# Stepwise editing of a minibinder against a DUF4826 domain-containing protein

The target is a DUF4826 domain-containing protein from Sphingomonadaceae.

Target sequence: MACFYSAPLAWNPTGVDTDRRWCAKQREQVIAYLSEEGFRAPAVGDWPAWHVTPVVSVWAVESIEHPGAVGWWAVSGDFPTDYIICSGDRNPRQALRDIGDRWGQAAARWLDEKPAEGFQLRNAAHEHELAPLLATRAQLFLDFAADDRNWEQ

Starting binder sequence: MDERMKKVYKADDKFKEAMMKFAKAYRKNKSEPSLEEAIKFEELLEELIEVKEEYMEIMEEKYKDYFLTGGDDDFFDFLVEILEEYKEKEEKKE

Backbone model:
């Protein structure tokens, strides 16, 4: 499996050990989630494409049809785990925005007491009450993606 | 609207705002590190810890599996660990 991204060896605001342990845990959560979604042996990158420890991480998932290429982007952190297909040249920033849009649409449907399409919580017993919480998470993703300063390298 | 849920939604917004400020400081320190930016990061980390503690006291058990973790409930523990590492670095400067 190709390595998409590498852990930094230099200065890190959260400390190298904490950053590595949190990211490893997120990777395990992404693998488990994708397996439950029907992926057979999902090939998740060794390091996130973009992250803020311990809030949010975006992970490359290798394409089955095109080895070495990104087939999907997955997100993990202090919110629901989700993924989206890497269509065209969708990058981690766009993936975060598009997942945020998906969650926002889902929240709007939950407030209208309708089932959402393309997103479902595993324990979806309280969707109407959870809708504002999902909307907050959607806006968080949109705000992360909208600020150029979060994406400067 | 239920008064309990109004408190939950208010706490959630406050938590979102704290996460946004922290995330910006995290990314800034990664791309353009400086002493001034490290001080801002530590201040926002301490604020996020306080806000998360308040959030956890208000959040009902029935919602924790959906929105408090990406798979478990250790977000707060990682925040505290980050702060402890920062304090250790300050002590070593003596």
């Amino acid at each position: 499996m190709a390595c998409f991204y590498s852990a930094p060896l230099a200065w890190n605001p959260t400390g190298v050990d904490t950053d590595r342990r949190w990211c490893a845990k997120q990777r395990e959560q992404v693998i488990a989630y994708l397996s439950e979604e029907g992926f057979r042996a999902p090939a998740v990158g060794d390091w996130p494409a973009w992250h803020v420890t311990p809030v949010v991480s975006v992970w490359a998932v290798e394409s089955i049809e095109h080895p070495g290429a990104v087939g999907w982007w997955a997100v993990s952190g202090d919110f629901p785990t989700d993924y989206i297909i890497c269509s065209g040249d969708r990058n981690p920033r766009q993936a975060l925005r598009d997942i945020g849009d998906r969650w926002g649409q889902a929240a709007a449907r939950w407030l209208d007491e309708k089932p959402a399409e393309g997103f479902q919580l595993r324990n979806a017993a309280h969707e109407h009450e959870l809708a504002p919480l999902l909307a907050t998470r959607a806006q968080l993703f949109l705000d992360f993606a909208a600020d150029d300063r979060n994406w400067e390298q | 609207m239920d008064e309990r849920m109004k408190k939950v939604y208010k706490a959630d917004d406050k938590f979102k705002e704290a996460m946004m400020k922290f995330a910006k400081a995290y990314r800034k320190n990664k791309s353009e590190p400086s002493l001034e930016e490290a001080i801002k990061f530590e201040e926002l980390l301490e604020e996020l810890i306080e806000v998360k503690e308040e959030y956890m006291e208000i959040m009902e058990e029935k919602y924790k599996d959906y929105f408090l973790t990406g798979g478990d409930d250790d977000f707060f523990d990682f925040l505290v660990e980050i702060l402890e590492e920062y304090k250790e670095k300050e002590e070593k400067k003596e």

Every structure and every verdict on binding here comes from prediction, not measurement.

1. The first step puts proline in place of the binder's Asp65, which has no steady target contact, and glutamine in place of Ile82, which lies against the target's Thr14, Thr18, Thr53 and Pro54. The design comes out ahead in the prediction and becomes the current lead. The binder repositions: Gln82 meets the target's Trp11, Pro65 stays unengaged, and binder Lys30 gains a salt bridge to target Asp19. The new placement may explain the gain, but neither edit can be credited alone.

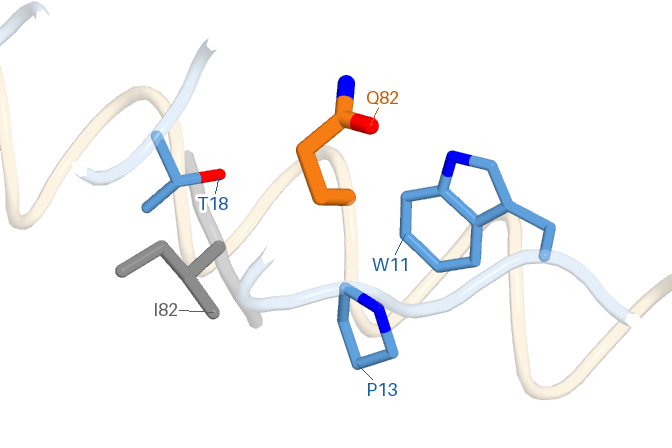
Glutamine in place of Ile82 near the target's Trp11, Pro13 and Thr18, with the old binder laid onto the new pose (old side chain gray, new orange, target residues blue). The close-ups each come from a single predicted structure, whose polar contacts are dashed; a bond that most other predictions lack is treated as absent in the text.

2. Tyrosine goes in place of Phe67, which in the binder's third helix contacts the target's Pro80, Leu130, Leu133, Leu134 and Arg137. Isoleucine goes in place of Leu79, which touches the target's Pro13 and Thr18. The result is a large predicted loss. The binder moves, Tyr67 keeps only Leu130 and Leu133, and Ile79 loses steady contact. An added hydroxyl may suit this mostly nonpolar pocket poorly, though both edits shed contacts.

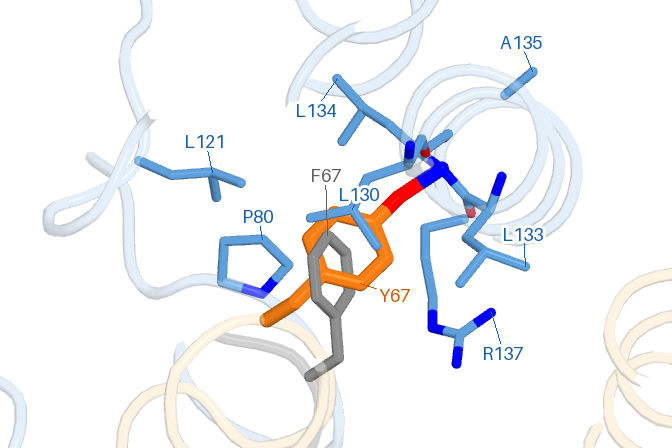
Tyrosine in place of Phe67, with the target's Pro80, Leu130, Leu133, Leu134 and Arg137.

3. This step pairs methionine in place of Phe67 with histidine in place of Tyr9. From the binder's first helix, Tyr9 rests on the target's Pro132 and Leu133 and hydrogen-bonds to the backbone of Glu129. The design falls far behind in the prediction. No reliable bound arrangement emerges, so new contacts cannot be read. Changing two aromatic residues that grip the same target helix probably removes too much support.

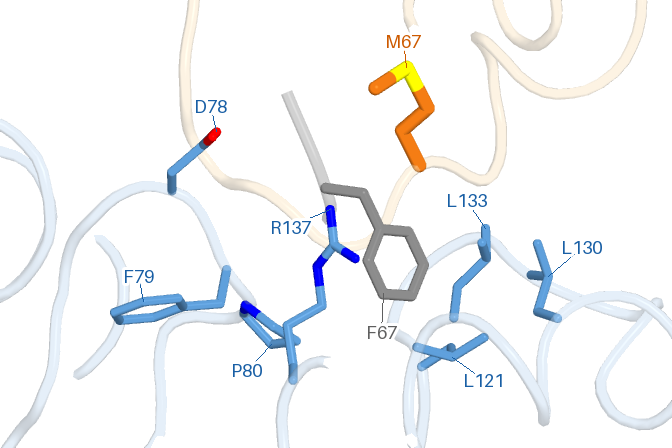
Methionine in place of Phe67, with the target's Pro80, Leu130, Leu133 and Arg137.

4. The binder takes glutamine in place of Ala23, which only grazes the target from Val52 to Val55, and threonine in place of Phe78, which leans on the target's Thr18 and Arg21. It is predicted to bind better and becomes the current lead, retaining the edits of step 1. Gln23 reaches both valines, while Thr78 keeps the old contacts and adds a hydrogen bond to Arg21. Binder Tyr66 also gains a backbone hydrogen bond with target Phe79. Longer reach at one site and a hydroxyl at the other may both help.

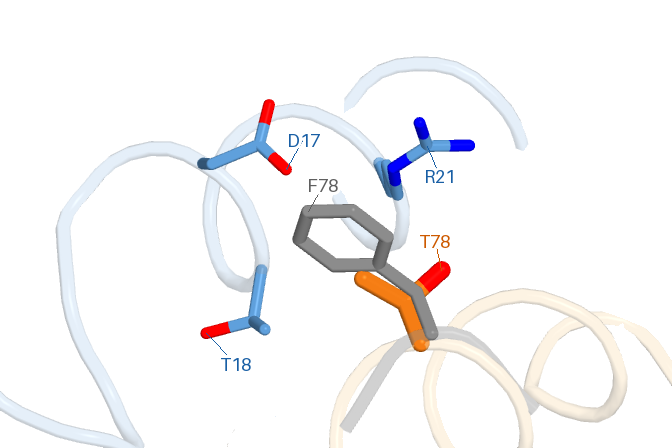
Threonine in place of Phe78, with the target's Asp17, Thr18 and Arg21.

5. Next come glutamate in place of Ser31, which has no steady target contact, and phenylalanine in place of Leu68, a binder loop residue that brushes the target's Asp78. A predicted loss follows. Neither new side chain engages further, and the backbone hydrogen bonds from binder Tyr66 and Phe67 to target Phe79 and Arg137 disappear. The larger ring may disturb its neighbours indirectly.

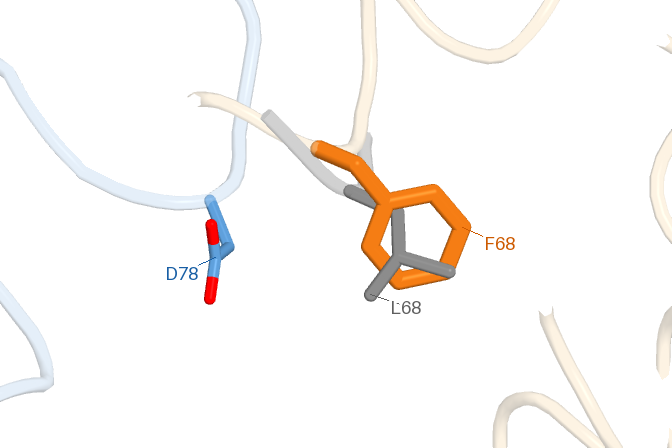
Phenylalanine in place of Leu68, with the target's Asp78.

6. Two conservative edits put lysine in place of Arg27, lightly touching the target's Val52 and Asn150, and aspartate in place of Glu85, which has no steady partner. The design comes out behind in the prediction. Both sites keep their charge and their minimal contact, so they offer no direct explanation. Elsewhere, binder Tyr66 loses its bond to target Phe79, and binder Val8 leaves target Leu133.

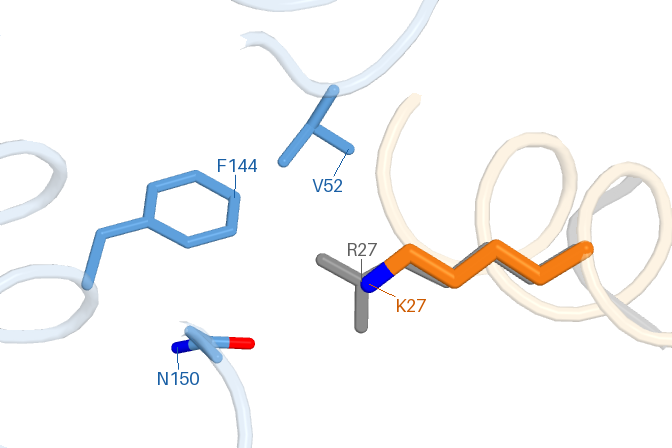
Lysine in place of Arg27, with the target's Val52, Phe144 and Asn150.

7. Aspartate in place of Glu85 now accompanies glycine in place of Gln23, the binder residue covering the target's Val52 and Val55. Predicted binding is worse. Gly23 only skims the target's Val52 and Phe144, Asp85 remains unengaged, and the salt bridge from binder Lys30 to target Asp19 is lost. Glycine has no side chain to cover the valines and may also loosen the first helix.

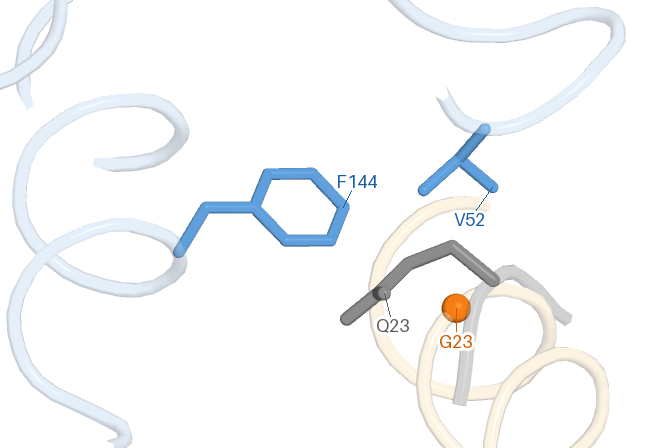
Glycine in place of Gln23 near the target's Val52 and Phe144, with the old binder laid onto the new pose.

8. Glycine in place of Gln23 is combined with tyrosine in place of Phe15, which sits against the target's Asp78. This too is a predicted loss. Tyr15 keeps that contact and adds a hydrogen bond, but Gly23 scarcely reaches the target's Val52. Two losses sharing glycine suggest that position 23 needs a side chain, although the edit is never tested alone.

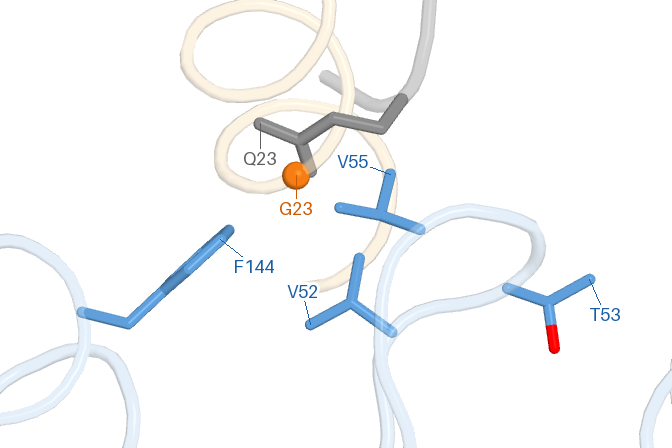
Glycine in place of Gln23, with the target's Val52, Thr53, Val55 and Phe144.

9. The edits are methionine in place of Phe67, which occupies the pocket formed by the target's Pro80, Leu130, Leu133 and Arg137, and phenylalanine in place of Leu68, which grazes the target's Asp78. The design is predicted to bind worse than the current lead. Phe68 takes over all four pocket contacts, while Met67 meets the target's Phe79 and Pro80 and takes over Tyr66's backbone bond. Refilling the pocket with a ring may explain why the loss is milder than in step 3, though Tyr9 is also intact here.

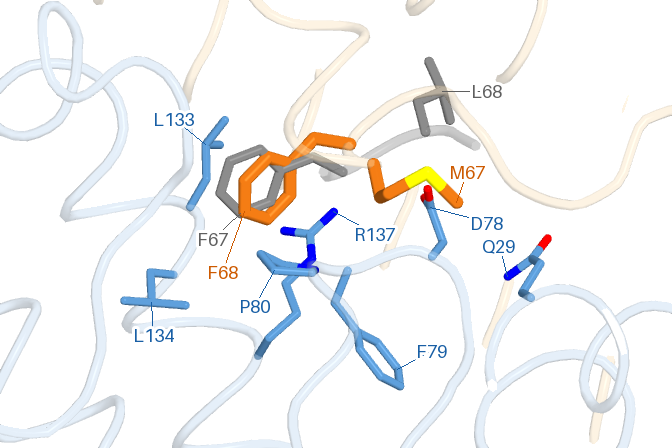
Methionine in place of Phe67 and phenylalanine in place of Leu68, with the target's Phe79, Pro80, Leu133 and Arg137.

10. This step sets serine in place of Asn29, at the fringe of the target's Pro13 and Thr14, and valine in place of Tyr63, which contacts the target's Glu129 and Leu130 and hydrogen-bonds to the former. The prediction puts it behind. Ser29 has no steady contact, and Val63 touches the target's Leu130 and Leu133 but cannot form the hydrogen bond. A new salt bridge from binder Lys62 to Glu129 apparently does not compensate.

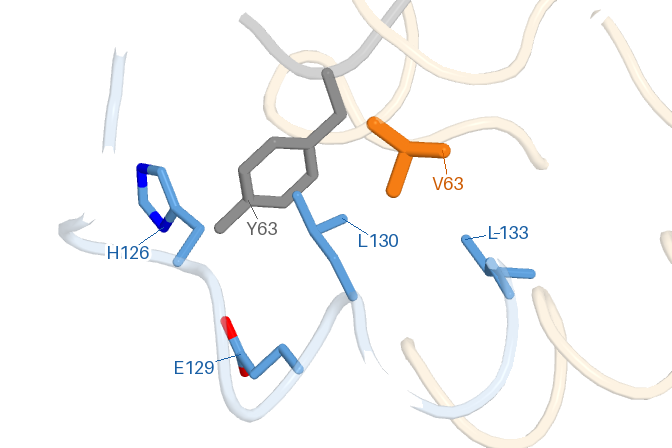
Valine in place of Tyr63, with the target's His126, Glu129, Leu130 and Leu133.

11. Glutamate goes in place of Arg27, at the edge of the target's Val52 and Asn150, and leucine in place of the pocket residue Phe67. The predicted loss is large. The binder shifts, Glu27 brushes the target's Thr53, and Leu67 retains only the target's Leu130. Leucine is nonpolar but probably too small to span the pocket, and the charge reversal may add to the cost.

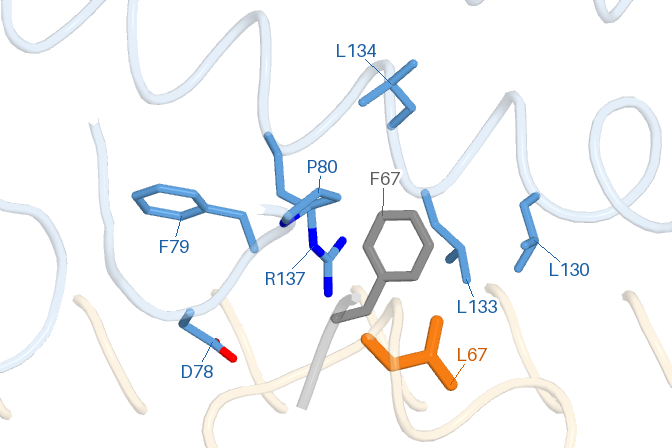
Leucine in place of Phe67, with the target's Pro80, Leu130, Leu133 and Arg137.

12. The binder receives phenylalanine in place of Tyr63, its hydrogen-bond donor to the target's Glu129, and alanine in place of Leu68, beside the target's Asp78. It comes out behind in the prediction. Phe63 lies against the target's His126, Glu129 and Leu130 without the hydrogen bond, and Ala68 remains marginal. Together with step 10, this suggests that the tyrosine hydroxyl matters, though each step includes a second edit.

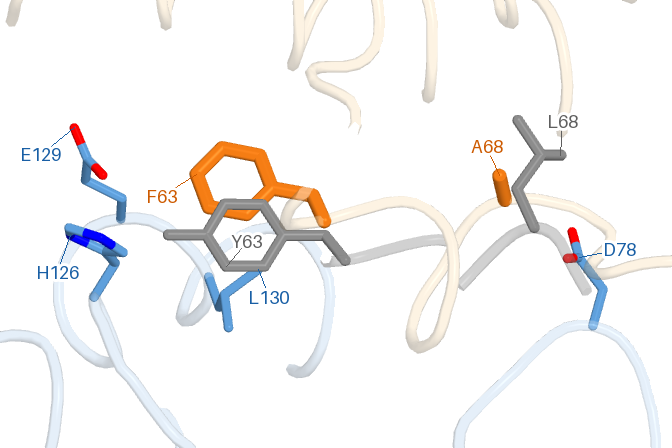
Phenylalanine in place of Tyr63 and alanine in place of Leu68, with the target's Asp78, His126, Glu129 and Leu130.

13. Here phenylalanine goes in place of Tyr55, which skims the target's Leu133 and Arg137, and valine in place of Thr69, a binder loop residue bonded to the target's Asp78 through both backbone and side chain. The outcome is a predicted loss. Phe55 stays peripheral, while Val69 keeps the backbone bond and touches the target's Gln29. Valine resembles threonine in shape, so the missing hydroxyl beside the aspartate is a plausible cause.

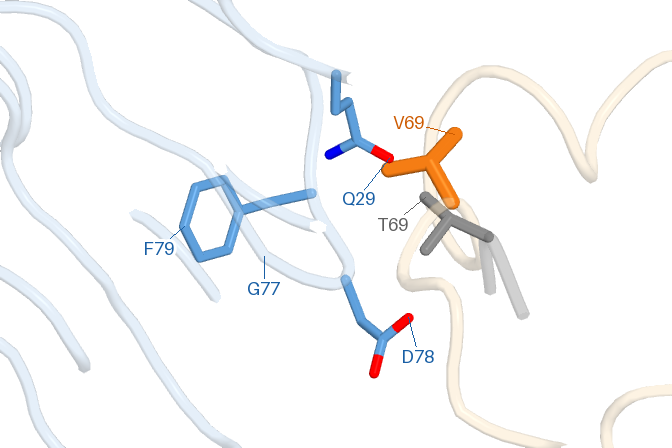
Valine in place of Thr69, with the target's Gln29, Gly77, Asp78 and Phe79.

14. The edits are aspartate in place of Tyr9, which holds the target's Glu129, Pro132 and Leu133, and threonine in place of Phe75, which reaches from the binder's fourth helix to the target's Thr18, Trp22, Thr53 and Pro54. The design is predicted to bind far worse. It settles differently, with Asp9 hardly reaching Pro132 and Thr75 keeping only Pro54. Small polar residues probably cannot replace the broad surface of these rings.

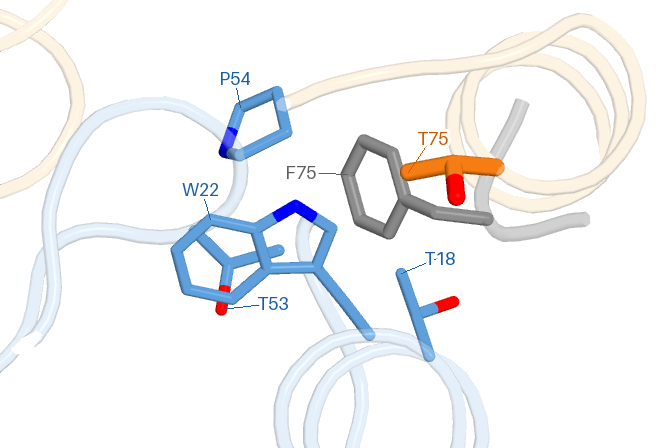
Threonine in place of Phe75, with the target's Thr18, Trp22, Thr53 and Pro54.

15. Tyrosine goes in place of both Met19, which lies on the target's Pro54 and Val55, and Arg27, which grazes the target's Val52 and Asn150. The prediction leaves this design far behind. Tyr19 keeps only Val55, Tyr27 remains marginal, and binder Tyr26 loses its hydrogen bond to target Thr18. A rigid ring may fit less well than flexible methionine, but the contacts do not fully explain so large a loss.

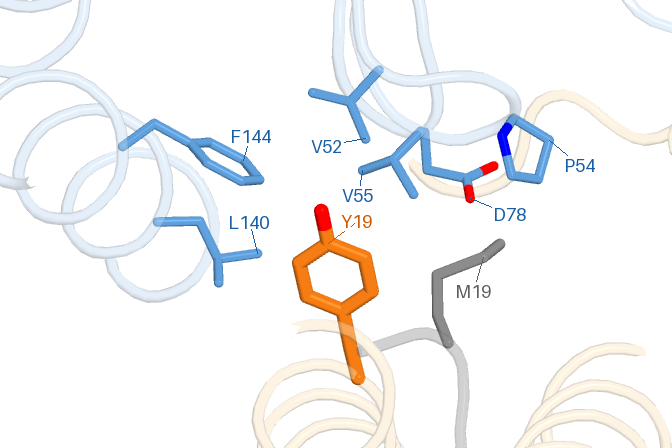
Tyrosine in place of Met19, with the target's Val52, Pro54, Val55 and Leu140.

The best design overall is that of step 4, carrying Gln23, Pro65, Thr78 and Gln82. It is predicted to bind far better than the starting design, and its interface is modelled with confidence.

Final binder sequence: MDERMKKVYKADDKFKEAMMKFQKAYRKNKSEPSLEEAIKFEELLEELIEVKEEYMEIMEEKYKPYFLTGGDDDFFDTLVEQLEEYKEKEEKKE

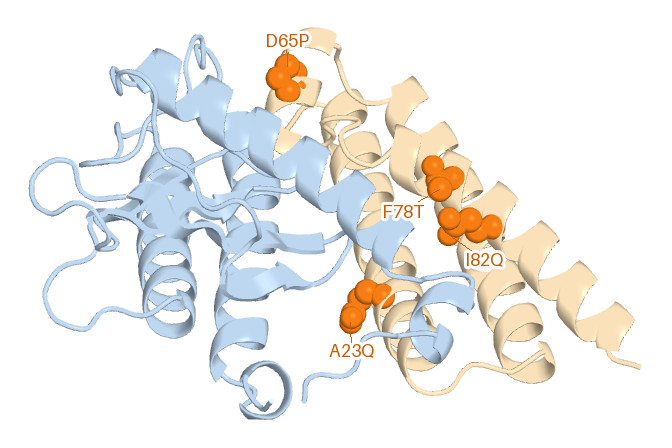
The whole final complex, with the target pale blue, the binder pale orange and the side chains that differ from the start as orange spheres.

Because every step combines two edits, the preferences of single positions are inferences. The predictions favor aromatic side chains at three binder sites: phenylalanine at 67 in the pocket of the target's Pro80, Leu130, Leu133 and Arg137, tyrosine at 9 over the target's Pro132 and Leu133, and phenylalanine at 75 between the target's Trp22 and Pro54. Flexible side chains with some reach, Met19 and Gln23, suit the target's Val52, Pro54 and Val55.

Around these sites, the predictions favor binder hydroxyls facing charged target residues: Tyr63 with Glu129, Thr69 with Asp78, Thr78 with Arg21, and Tyr26 with Asp19, which also pairs with binder Lys30. They disfavor replacing the three aromatic anchors, removing the hydroxyls at binder positions 63 and 69, and putting glycine at 23 or tyrosine at 19. Binder Arg27 and Leu68 also appear best left alone despite their slight contact, since every design that alters either comes out behind in the prediction.